The target is a PhnB-like domain-containing protein.

Target sequence: MGKLTPYLSTEDARSQAAFYVEALGGEILSVMTHEQLMGAQHQYKDKVMHLSMVVAGGNAIFMSDSFEPFTRGPGLSLSIAYNTEDEATEAFAKLAVGGHVKYPIAQQPFGMFFGELVDQYGVTWMITAEPVVG

Starting minibinder sequence: SNEEDERKIEELKELVEELLRKMRAIYREVRRKVKDPERLQMANDLHLIVSHSVKEIVRSANGDAVDLFREIAKYFFERFKEKMAAIQ

All structures and outcomes here come from computational prediction, and none is measured in an assay.

## Variant 1: I57Y

If I57Y is tested, it should come out behind the starting design, which serves as the first template. Binder I57 sits in helix 2 and rests against target F67. With tyrosine there, the binder cannot be placed reliably on the target, so there are no new contacts to read. A rigid, bulky ring may fit poorly where an aliphatic side chain sat. The template keeps I57.

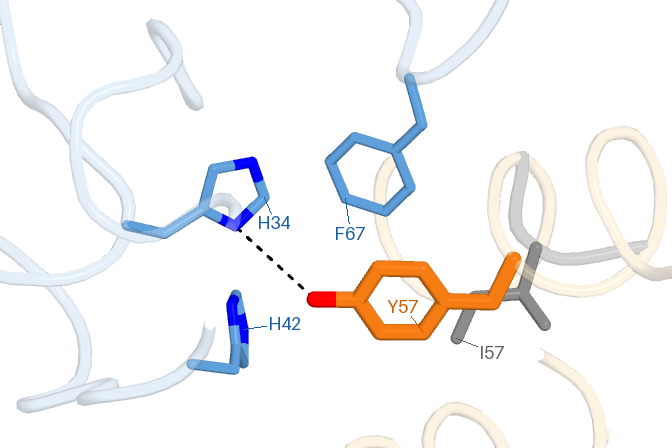
I57Y with target H34, H42 and F67, showing the old side chain in gray, the new one in orange and target residues in blue. In every panel, a dashed line is a polar contact in that particular model; the text counts only contacts that most of the models share.

## Variant 2: I49A

Under I49A, the interface with the target is predicted to become weaker. Binder I49, in helix 2, lies against target L37, M49 and H50. The variant yields no trustworthy model of the complex, but alanine's single methyl group is probably too short to cover this largely nonpolar patch. The change is dropped.

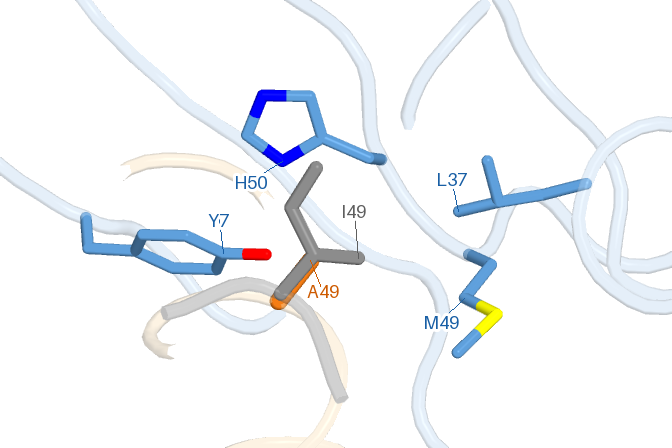
I49A, shown with target Y7, L37, M49 and H50.

## Variant 3: F69P

Checked in silico, F69P looks like a major downgrade for the binder. In the template, F69 extends from helix 3 to meet two aromatic target residues, Y44 and F67. How the proline variant sits on the target is uncertain. Proline removes the ring and also lacks the backbone NH used in helical hydrogen bonds, so lost packing, a distorted helix or both could be responsible. The template is unchanged.

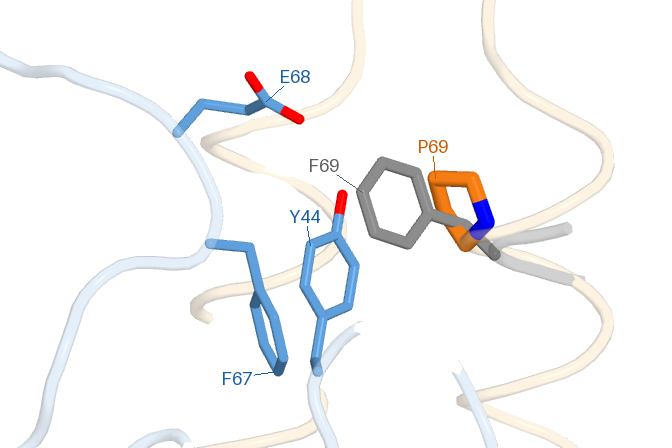
F69P alongside target Y44, F67 and E68.

## Variant 4: I49W

The prediction makes I49W a loser for binding the target. Isoleucine's contacts with target L37, M49 and H50 give way to a complex too uncertain to interpret. Tryptophan offers plenty of hydrophobic surface, so size or shape is the likelier problem. Taken with I49A, this suggests that the site suits a medium-sized side chain, and binder I49 stays.

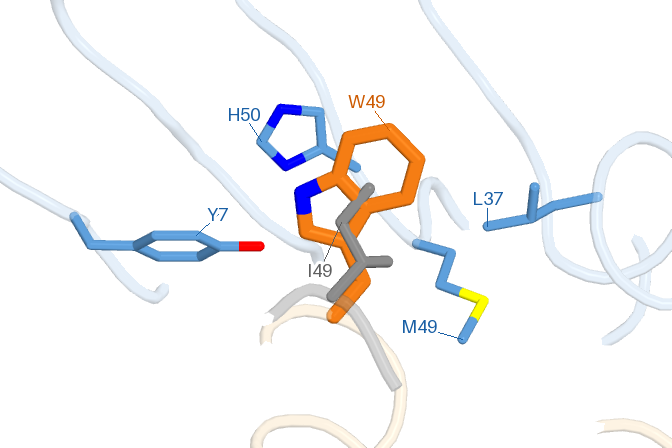
I49W near target Y7, L37, M49 and H50.

## Variant 5: A65N

With A65N, the binder is expected to bind the target far more avidly. Binder A65 lies in a loop and makes no lasting contact with the target, whereas N65 forms a hydrogen bond to target E68. An asparagine amide is a good donor for a glutamate, and the new bond plausibly fastens the binder loop to this target loop. Elsewhere, binder F76 loses its contact with target F67. A65N is carried forward into the template.

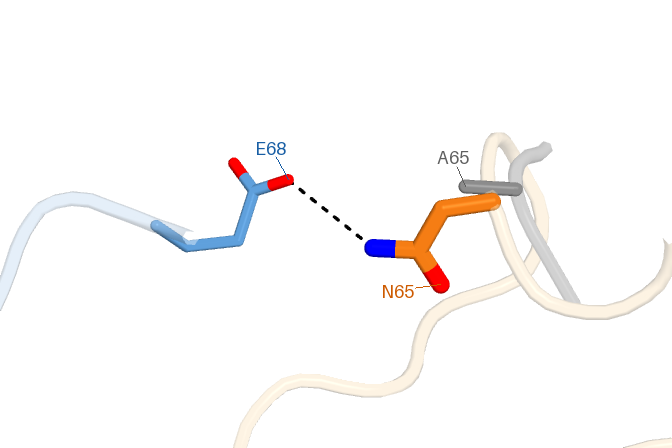
A65N, shown with target E68.

## Variant 6: I72Q

Introduced into the binder, I72Q lowers the predicted affinity. I72, in helix 3, nestles against target H42 and Y44. Glutamine still touches H42, adds a hydrogen bond to it and reaches target F67, but no longer meets Y44. The new polar bond apparently does not repay the loss of nonpolar packing, perhaps because an amide must shed water to enter the interface. The template retains I72.

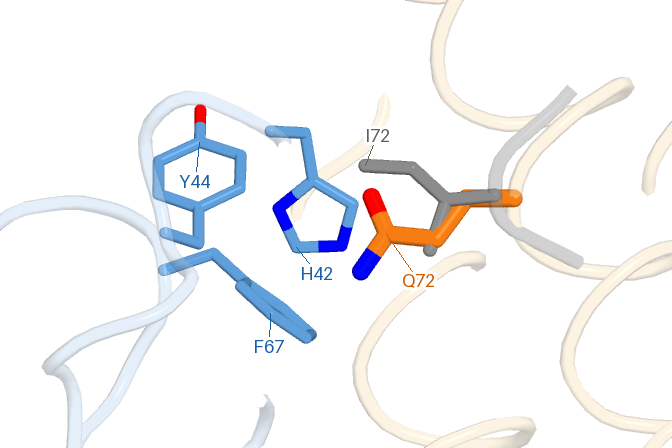
I72Q among target H42, Y44 and F67.

## Variant 7: E56D

If E56D is tested, it should come out level with the template. In the current template, E56 of helix 2 leans on target F67. The shorter aspartate touches target S66 and F67 and hydrogen-bonds to the F67 backbone, while binder F76 regains its contact with F67. The charge is the same, and the extra contacts bring no clear predicted benefit. The change is not adopted.

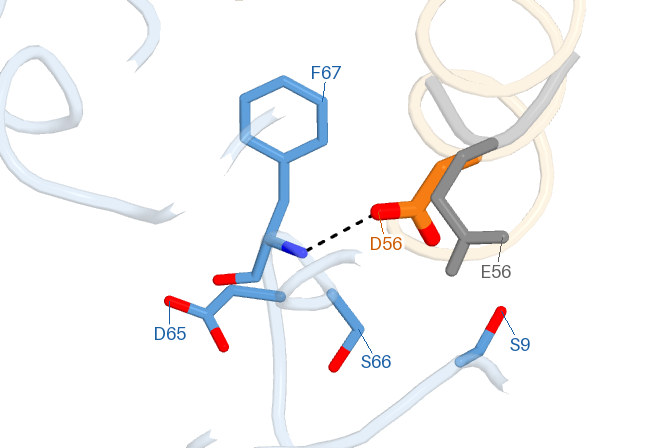
E56D with target S9, D65, S66 and F67.

## Variant 8: I57R

Under I57R, the modelled interface becomes much weaker. Arginine touches target F67 just as isoleucine does, but other binder residues lose their partners: E56 parts from target F67, S60 from target E68, and L68 from target Q43. A likely reading is that accommodating a long, charged side chain at a nonpolar site unsettles the surrounding interface. The template stays as it is.

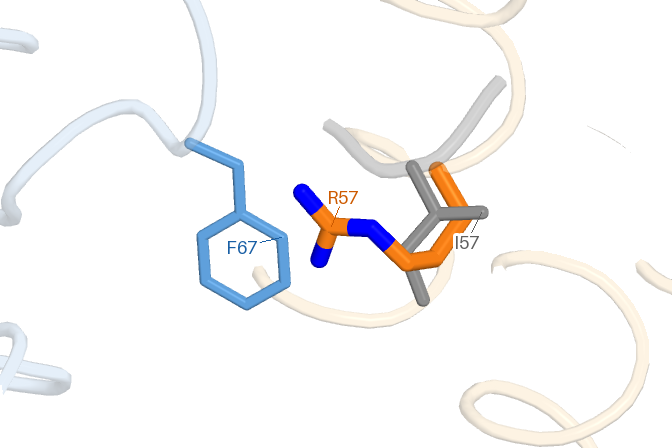
I57R beside target F67.

## Variant 9: L48Q

In silico, L48Q looks like a downgrade. Binder L48, in helix 2, lies against Y7 and F62 on the target's strands. Glutamine only grazes F62 and loses Y7, although binder F76 picks up target F67 again. These aromatic rings probably pair better with leucine's branched hydrocarbon than with a polar amide. L48 is kept.

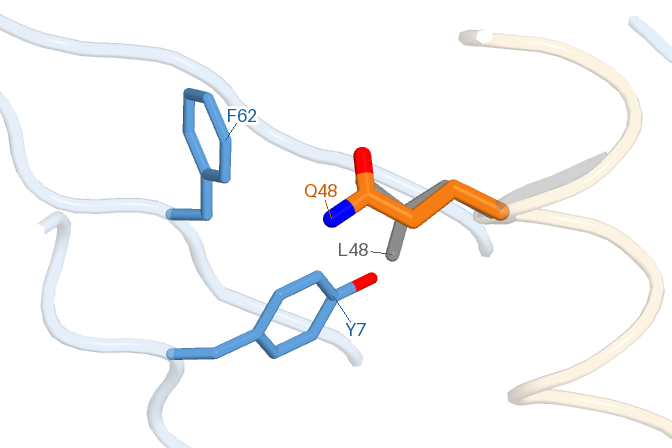
L48Q, shown with target Y7 and F62.

## Variant 10: I57M

I57M is a predicted winner for binding the target. Both isoleucine and methionine contact target F67 from helix 2, so the contacts alone do not explain the gain. Methionine is nonpolar, unbranched and flexible, and may settle more comfortably against the ring. That would fit the poorer results for rigid tyrosine and charged arginine at this position. I57M joins A65N in the template.

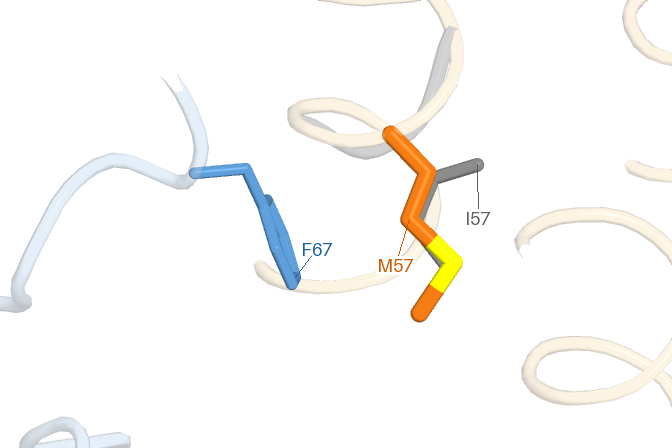
I57M next to target F67.

## Variant 11: R39K

With R39K, the binder is expected to bind the target much as before. This binder position is in helix 2, and neither arginine nor lysine makes a persistent contact with the target from it. Exchanging one positive side chain for another away from the interface presumably alters little that the target encounters. The template keeps R39.

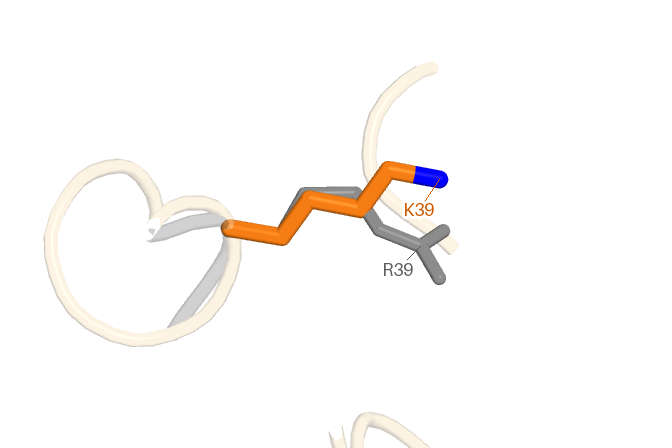
R39K, with no target residue near enough to be drawn.

## Variant 12: F76Y

Introduced into the binder, F76Y improves the computed affinity. F76, in helix 3, sits among target H34, M38 and M49. Tyrosine keeps those contacts, reaches target A40 and forms hydrogen bonds to target H34 and H42, while the neighbouring binder Y75 gives up its own contact with A40. The gain probably comes from offering the histidines a hydroxyl while leaving the ring's packing intact. I72Q, by comparison, also bonds to H42 but sacrifices a nonpolar side chain to do so. F76Y enters the template alongside I57M and A65N.

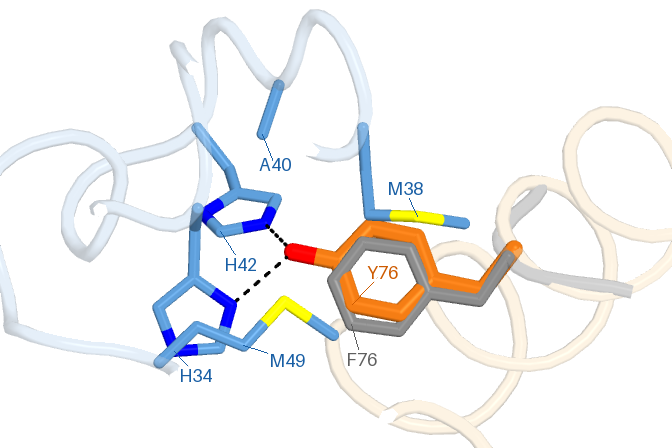
F76Y among target H34, M38, A40, H42 and M49.

## Variant 13: F69M

If tested, F69M should finish about even with the template. Methionine reaches from helix 3 to the same target residues as phenylalanine, Y44 and F67, and binder S60 gains a contact with F67. An aromatic ring therefore seems dispensable here. Set against F69P, the result suggests that what matters is a sizeable nonpolar residue compatible with a helix. F69 remains in the template.

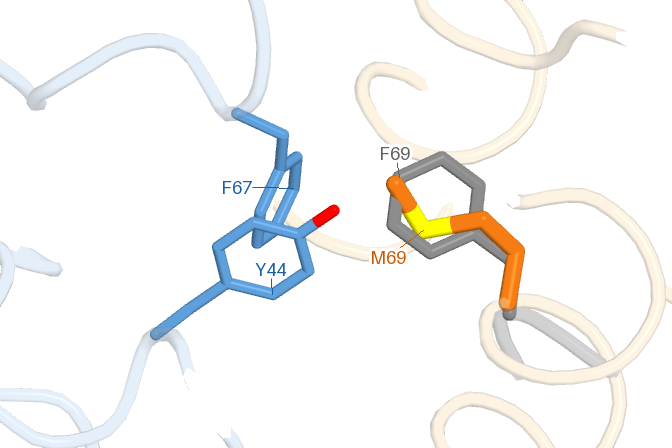
F69M with target Y44 and F67.

## Variant 14: E56D on the current template

Under E56D, now in the presence of binder M57 and Y76, the predicted interface becomes neither stronger nor weaker. Aspartate preserves glutamate's contact with target F67 and again adds a hydrogen bond to its backbone. This time binder Y75 loses its packing against target G39. The same result on two templates suggests that either acidic residue serves at this helix 2 position, and E56 stays.

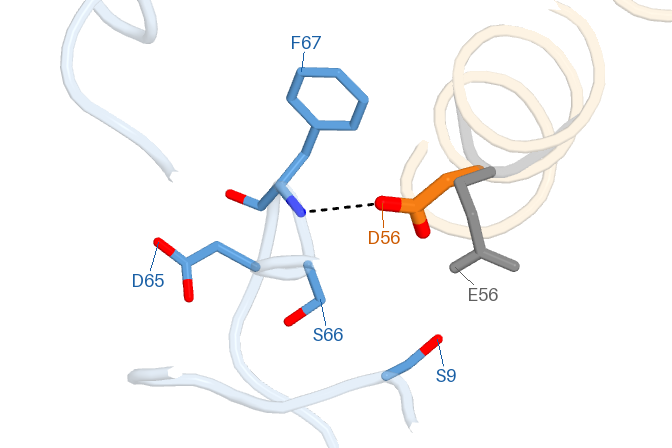
E56D on the current template, with target S9, D65, S66 and F67.

## Variant 15: S53T

Checked computationally, S53T looks like a wash. Binder S53, in helix 2, only brushes target H34, M49 and F67. Threonine keeps the hydroxyl and adds a methyl group, making fuller contact with M49 and F67. The added packing may be too modest to matter, and the change is not carried forward.

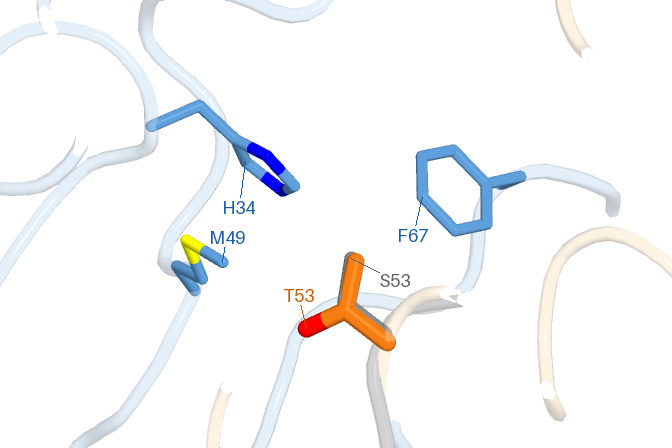
S53T near target H34, M49 and F67.

## Variant 16: S53N

The prediction rates S53N as neutral for binding the target. In place of serine's glancing contacts with target H34, M49 and F67, asparagine lies against M49 and hydrogen-bonds to its backbone. The cost of taking the amide out of water may cancel the value of that bond. With threonine also neutral, the position appears to tolerate several small polar residues. The template retains S53.

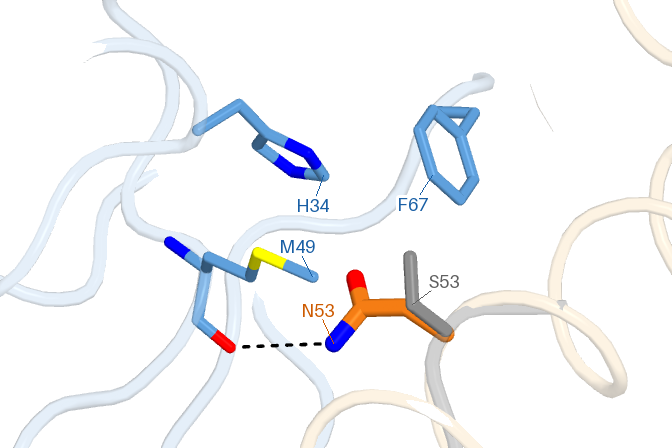
S53N, shown with target H34, M49 and F67.

## Variant 17: R79K

Introduced into the binder, R79K leaves the predicted affinity about the same. R79, in helix 3, rests on target M38 and donates a hydrogen bond to its backbone. Lysine loses the bond and hardly reaches M38. The loss may be tolerated because binder Y75 and K83 also bond to this stretch of target backbone. The template keeps R79.

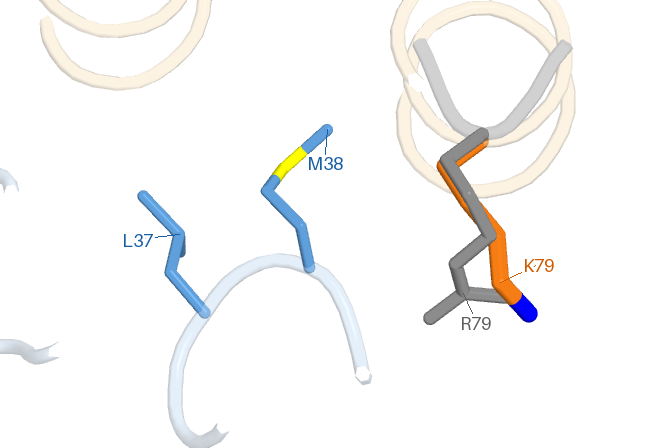
R79K beside target L37 and M38.

## The best design and what the target wants

The best design of the series carries I57M, A65N and F76Y. It is predicted to bind far better than the starting design, and its interface is modelled with confidence.

Final sequence: SNEEDERKIEELKELVEELLRKMRAIYREVRRKVKDPERLQMANDLHLIVSHSVKEMVRSANGDNVDLFREIAKYYFERFKEKMAAIQ

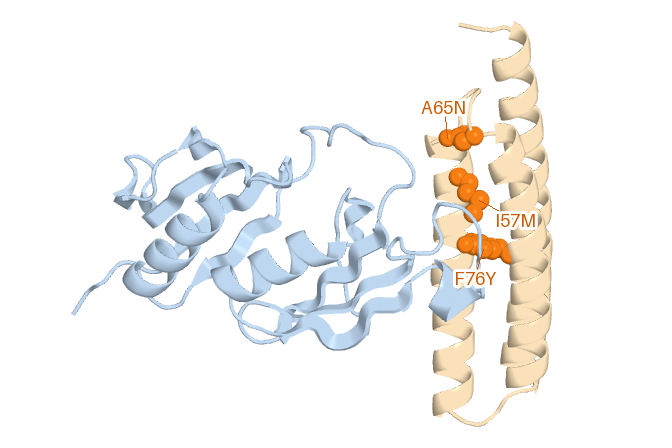
The whole final complex, with the target in pale blue, the binder in pale orange and the side chains that differ from the start as orange spheres.

The predictions favor a nonpolar face on binder helices 2 and 3, with each side chain sized to its site. At binder position 49, isoleucine suits target L37, M49 and H50 better than a much smaller or larger residue. Position 57 does best with flexible methionine against target F67. Position 69 accepts phenylalanine or methionine against target Y44 and F67, and position 72 prefers isoleucine to glutamine against target H42 and Y44. Leucine is likewise favored over glutamine at position 48, although it is not among the steady contacts in the final model.

The favored polar groups are those added without giving up a large nonpolar side chain: asparagine at binder loop position 65, bonding to target E68, and tyrosine at position 76, bonding to target H34 and H42. An extra hydrogen bond is not enough in itself, as the neutral results at positions 53 and 56 show, and lysine can stand in for arginine at positions 39 and 79. Binder V50, H52, S60, L68, Y75 and K83 also touch the target in the final model, but no variant tests their preferences.

The predictions argue against proline at binder position 69, tyrosine and especially arginine at 57, alanine or tryptophan at 49, and glutamine in place of the hydrocarbon side chains at 48 and 72.